The starting design was a nanobody against a Staphylococcus acetyltransferase.

Target sequence: MKIERITPDEAINLYHCMKKIDQESQYMLYLPDERTFESPNLYQDLAENYYIGVKQNDNTIVGYLSVHISEIKKIKHIGYIHTGLMEDFHQQGFATKMFNESIQWAMSRGLRRLELTVITYNSPAINFYEKIGFKIEGIKRESVYMDGLYHDELYMAKLLEGQMSEVIESI

Starting nanobody, numbered sequentially: QVQLQESGGGLVQAGGSLRLSCAVSGITFSENVMYWYRQAPGKQRELVAIILVRGGATYADSAKGRFTISRDNTKNTVYLQMDNLKPEDTAVYYCNAFDGTNPYWGQGTQVTVSS

The predicted pose of the binder on its target:
């Protein structure tokens, strides 16, 4: 097992991983059969964004983490995280390894903030995010519709020890 | 066998206070996020407060500034301190935990706030 960047050439392998996780978990936004290879365009996404994966020796992807950064200058210090891990690979430290690598990358890139949302009843994920230093910032009301009900998410974020000096703003 | 037992509800005048307790057994309490929900007659159950394993907490808008969630891992108990109660806080209050993907609910405790 290895933790390393996912390249655009691996788009189909990532797609199979994402689709498997959609089928395993009610916490993912996509319904089990909703995701297709053409939408979203994973090749373009991989070319434009940071992706890291848990790979088997044959390069099968079994987990992923992405950091999306806006080109808008006022918010380019923020990384938005999406992540998933196949059920059979839970409780083996792989999520921790992906996050640790991504945090180091984010700090080296000069990001000051990582953020995510998580469904309020996904207790294992919330517990994990708190353990690695994410804090609750609020409730995103009725952001997921599932099984005839509207569900809330938590906004969570981790502030990074910045590489930037504090800037004294001019008037 | 997971059990959640709420207590501390009752009748109180508007502006008063109550402290709800929820004793938890059958799960590793110290490793679980704990939740308070409430359900008024004719309404859907709504989230009131969340407390994380390491003590981070957040509240629904209706509870902010008036309610405080806390936990005591030595007693396997989660609390909801409710201050400045209003008639619209009248509801059955439920504590809740998730174990992986399975929710666990208590039986609820009635809170009634009279004007």
């Amino acid at each position: 097992m290895k933790i390393e960047r996912i390249t655009p050439d691996e788009a189909i392998n990532l797609y199979h991983c994402m689709k498997k996780i959609d089928q395993e978990s009610q916490y993912m936004l996509y319904l089990p059969d909703e995701r297709t290879f053409e939408s979203p365009n994973l090749y373009q996404d991989l070319a434009e964004n940071y992706y890291i994966g848990v790979k088997q020796n044959d390069n099968t992807i079994v987990g992923y983490l992405s950091v999306h950064i806006s080109e808008i200058k006022k918010i380019k210090h923020i990384g938005y995280i999406h992540t998933g891990l196949m059920e059979d690979f839970h409780q083996q430290g792989f999520a921790t390894k992906m996050f640790n690598e991504s945090i180091q990358w984010a700090m080296s890139r000069g990001l000051r903030r990582l953020e995510l949302t998580v469904i309020t009843y996904n207790s294992p994920a919330i517990n994990f995010y708190e353990k690695i230093g994410f804090k609750i910032e609020g409730i995103k009301r009725e952001s997921v519709y599932m099984d005839g009900l509207y569900h809330d998410e938590l906004y969570m974020a981790k502030l990074l020890e910045g590489q930037m000096s504090e800037v004294i703003e001019s008037i | 066998q997971v059990q959640l037992q709420e207590s501390g509800g009752g009748l109180v005048q508007a502006g008063g206070s109550l402290r709800l307790s929820c004793a938890v057994s059958g799960i590793t309490f110290s490793e679980n996020v704990m939740y308070w929900y409430r359900q008024a007659p004719g309404k859907q159950r709504e989230l009131v407060a969340i407390i994380l394993v390491r003590g981070g907490a957040t509240y629904a808008d209706s509870a902010k500034g008036r309610f405080t969630i806390s936990r005591d891992n030595t007693k396997n108990t989660v609390y909801l301190q409710m201050d400045n109660l209003k008639p619209e806080d009248t509801a059955v209050y439920y504590c809740n935990a998730f174990d992986g993907t399975n929710p666990y609910w208590g039986q609820g405790t009635q809170v009634t706030v009279s004007s």

The nanobody's CDR2 lay across target I126, E130, K131, I136 and I139, hydrogen-bonding to E130 through its backbone. From CDR1, Y35 hydrogen-bonded to the backbone of target T120, while V33 joined CDR3's F98 against target S123. Every structure and binding effect here was computed, not measured.

## Mutant 1

The substitutions were E to P at position 31, which grazed target N127, and F to Y at 98, which rested on target S123. Binding was predicted to weaken. Y98 packed on target Y121 instead, and two CDR2 backbone bonds to target E130 disappeared, a plausible cause.

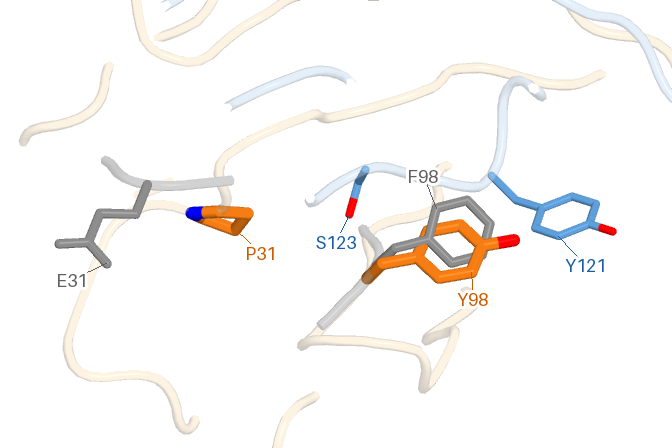
F98Y and E31P near target Y121 and S123, with old side chains gray, new ones orange and target residues blue. Here and below, any dashes link polar atoms that lie close in one sampled model; the text counts only contacts that most of the models share.

## Mutant 2

V to K at position 53 accompanied R to L at 54, both backbone-bonded to target E130. The modelled interface was likely worse than the parent's. Both bonds survived and K53 reached target N127, but position 54 lost target K131. Neither substitution could be blamed individually.

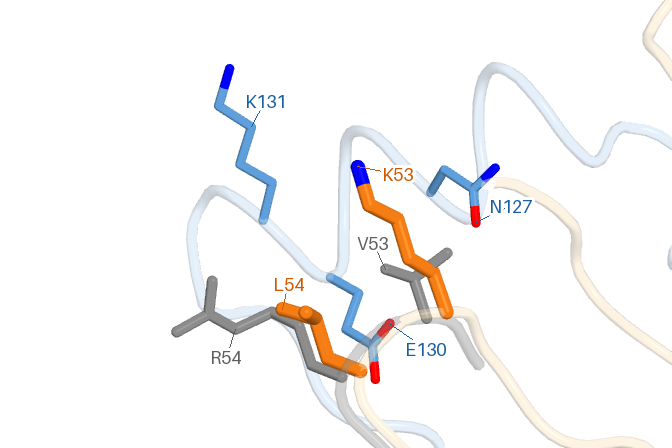
R54L and V53K with target N127, E130 and K131.

## Mutant 3

This mutant combined V to I at position 33, R to L at 54 and F to G at 98. The old residues touched target S123 and I126, E130 and K131, and S123, respectively. In silico, affinity improved, making this the parent.

The longer I33 added target N127, G98's backbone bonded to target S123, and framework Q44 engaged target L149 and Y150. Removing the ring may have allowed a closer approach, though the credit was shared.

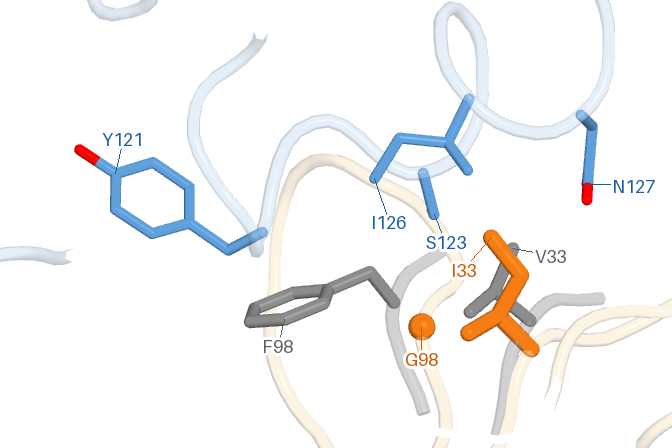
V33I and F98G with target Y121, S123, I126 and N127.

## Mutant 4

The substitutions were E to L at position 31, Y to F at 35 and G to E at 56, which contacted target N127, T120 and E130, respectively. A large affinity loss was predicted.

The pose shifted. Lacking a hydroxyl, F35 lost the bond to target T120, while E56, despite a salt bridge to target K135, brought negative charge close to E130. Both probably hurt.

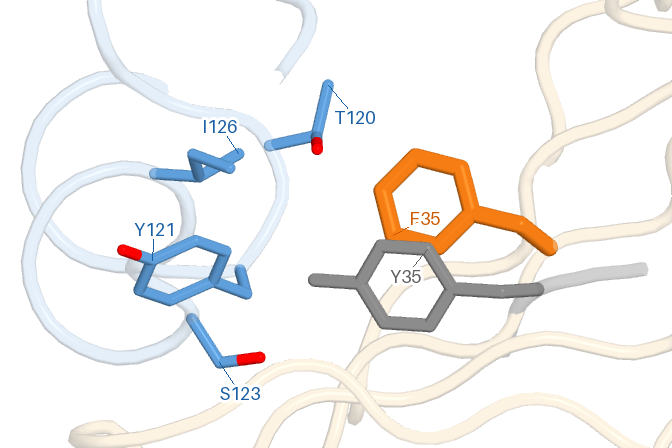
Y35F with target T120, Y121, S123 and I126.

## Mutant 5

A to I at position 57, which had no steady contact, joined D to N at 99, which grazed target S123 and P124. Predictions suggested tighter binding, and this became the parent. Both new residues touched the target only lightly, but G56 gained a backbone bond to target E130, so the benefit may have been indirect.

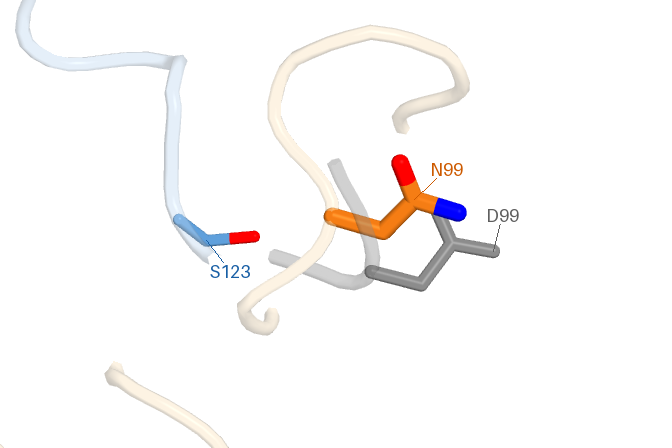
D99N with target S123.

## Mutant 6

I to F at position 50, which grazed target I136 and L154, came with G to L at 56 and G to D at 100, backbone-bonded to target E130 and Y121, respectively. Binding was predicted to be far weaker. No reliable pose emerged, leaving no contacts to explain it.

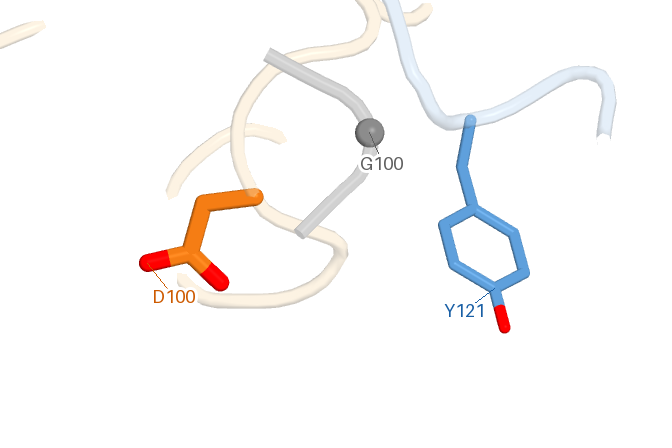
G100D with target Y121, the mutant laid onto the parent's pose.

## Mutant 7

L to K at position 54, beside target E130, accompanied G to E at 100, bonded to target Y121. The modelled interface was likely poorer. K54 added packing on target K131 but no salt bridge to E130. E100 traded the backbone bond for packing on target P124, perhaps an inadequate replacement.

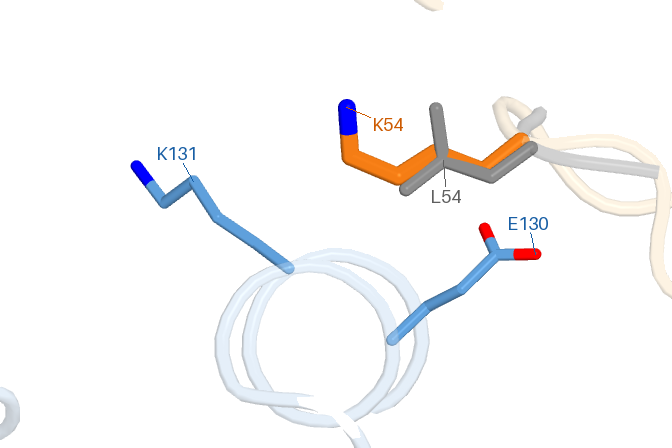
L54K with target E130 and K131.

## Mutant 8

The substitutions were V to L at position 53 and G to R at 56, both backbone-bonded to target E130. Computed affinity fell sharply. R56 formed a salt bridge with that glutamate, but binder positions 53 to 56 all lost their backbone bonds to it. One charge pair apparently could not replace that network.

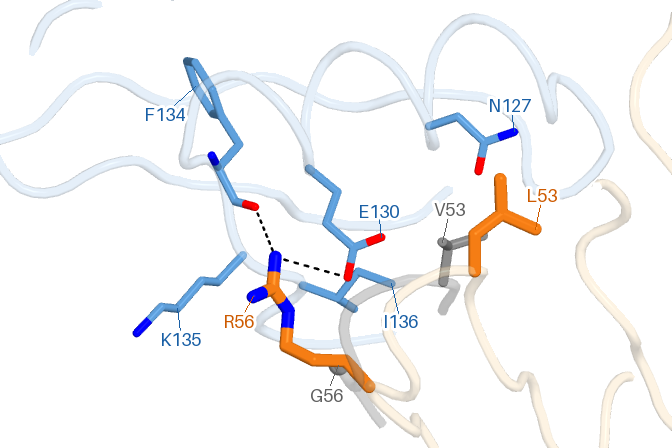
G56R and V53L with target N127, E130, F134, K135 and I136.

## Mutant 9

I to F at position 57 and Y to F at 59, which brushed target I136 and I139, joined G to Y at 98, bonded to target S123. The prediction was a large affinity loss. Y98 kept its bond and added target Y27 and Y121, while both phenylalanines stayed peripheral. These contacts did not explain the decline.

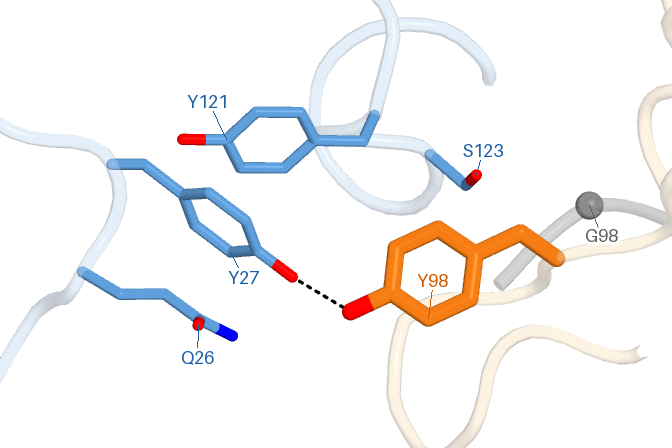
G98Y with target Q26, Y27, Y121 and S123.

## Mutant 10

L to K at position 54, beside target E130, was paired with T to M at 58, which packed on target I136 and I139. The model suggested looser binding than the parent's. M58 spread onto target E137 and G138, and K54 kept its backbone bond, so the cause was unclear.

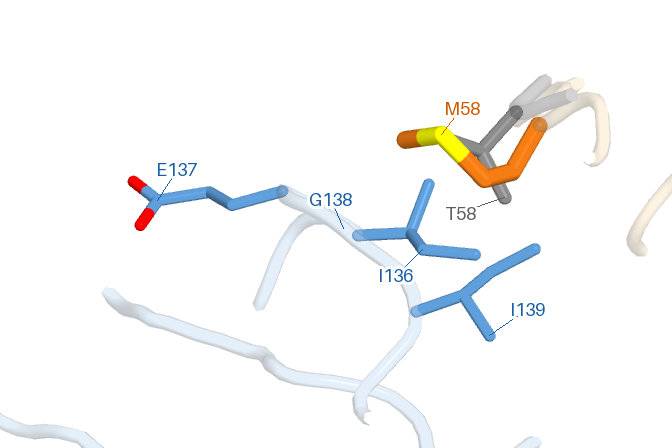
T58M with target I136, E137, G138 and I139.

## Mutant 11

The substitutions were L to F at position 54, Y to K at 59 and T to D at 101, which touched target E130, I139 and Y27, respectively. Binding was predicted to weaken. F54 added target K131 and D101 hydrogen-bonded to target Y27. Stripping water from the new aspartate may have cost more than those bonds returned.

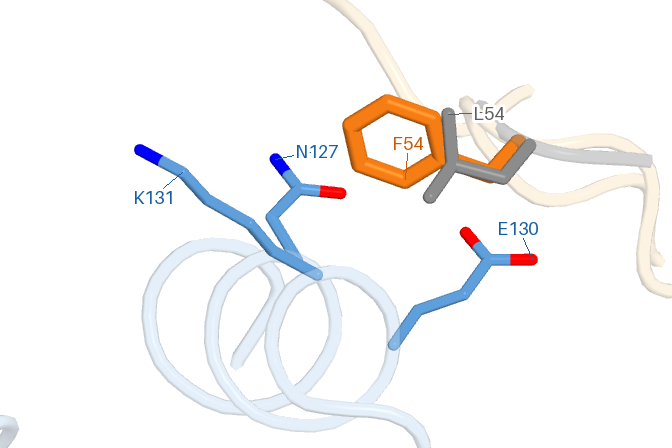
L54F with target N127, E130 and K131.

## Mutant 12

This mutant carried I to T at position 57, G to D at 100 and T to V at 101, which contacted target I136, Y121 and Y27, respectively. Its modelled interface was likely worse. D100 exchanged target Y121 for Y27 and P124, while V101 only skimmed Y27. The lost bond and thinner packing may both have mattered.

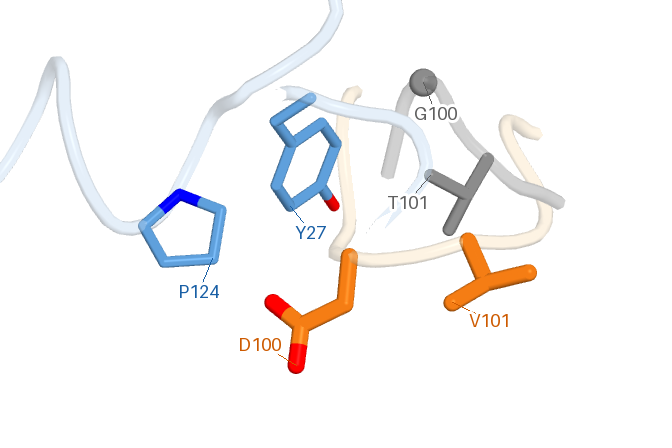
G100D and T101V with target Y27 and P124, the parent laid onto the new pose.

## Mutant 13

I to L at position 33 and L to G at 52, both packed on target I126, joined N to F at 99, which grazed target Y121 and S123. In silico, affinity declined steeply, and no dependable pose was found. Removing the leucine that also covered target E130 and I136 plausibly left a cavity.

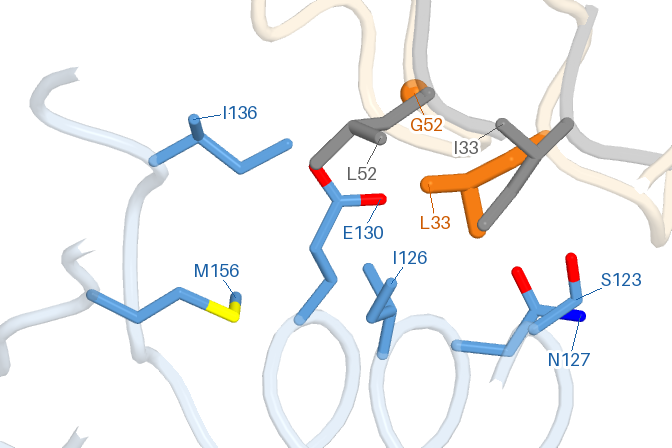
I33L and L52G with target S123, I126, N127, E130, I136 and M156.

## Mutant 14

G to D at position 100, bonded to target Y121, accompanied N to G at 102 and P to Q at 103, neither in steady contact. An affinity gain was predicted, making this the parent.

D100 gave up its bond and G98 lost target S123, but Q103 hydrogen-bonded to both target S123 and the Y121 backbone. Its amide probably compensated, perhaps helped by a more flexible loop.

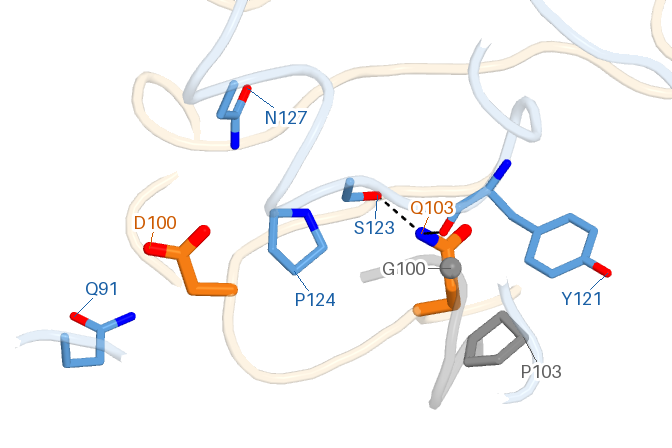
G100D and P103Q with target Q91, Y121, S123, P124 and N127, the previous parent laid onto the new pose.

## Mutant 15

The substitutions were I to P at position 33, which packed on target S123, I126 and N127; G to N at 56, bonded to target E130; and I to F at 57, which grazed target I136. Predictions suggested looser binding. N56 added bonds to target E130 and I136, but P33 retained only N127, and that lost packing may have dominated.

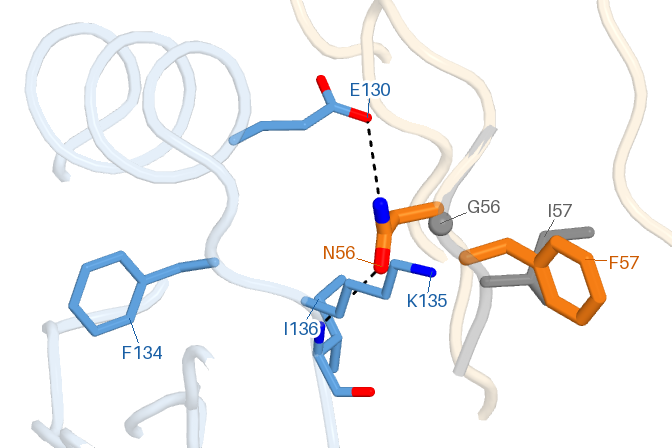
G56N and I57F with target E130, F134, K135 and I136.

## What the predictions favored

Mutant 14 was the best design, with a confidently modelled interface and far better predicted binding than the start. It carried V33I, R54L, F98G, A57I, D99N, G100D, N102G and P103Q.

Final sequence: QVQLQESGGGLVQAGGSLRLSCAVSGITFSENIMYWYRQAPGKQRELVAIILVLGGITYADSAKGRFTISRDNTKNTVYLQMDNLKPEDTAVYYCNAGNDTGQYWGQGTQVTVSS

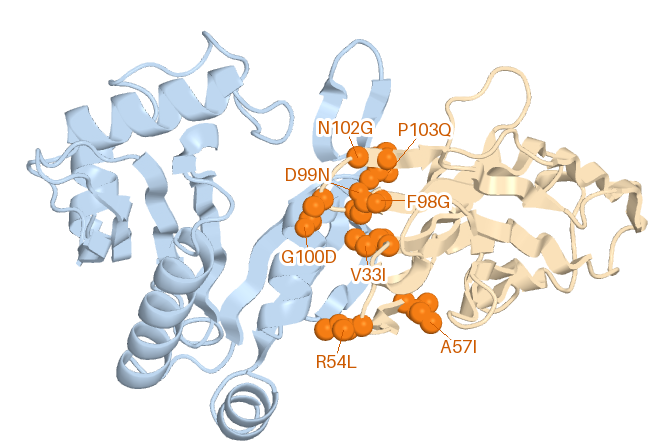
The final complex, target pale blue and binder pale orange, with substituted side chains as orange spheres.

The predictions favored aliphatic binder residues at 33 and 52 against target I126, and a CDR2 backbone at 53 to 56 cradling target E130. They also favored hydrogen-bonding side chains, Y35 and Q103, facing target T120, Y121 and S123. Binder L47 and T58 covered target I139, Q44 met target Y150, and D61 formed a salt bridge with target R141.

Although no substitution was tested alone, the predictions argued against replacing binder G56, enlarging V53, restoring a ring at 98, or removing Y35's hydroxyl or L52's side chain. Extra contacts often failed to help, and giving up the binder's backbone bond to target Y121 was favored only when Q103 supplied another.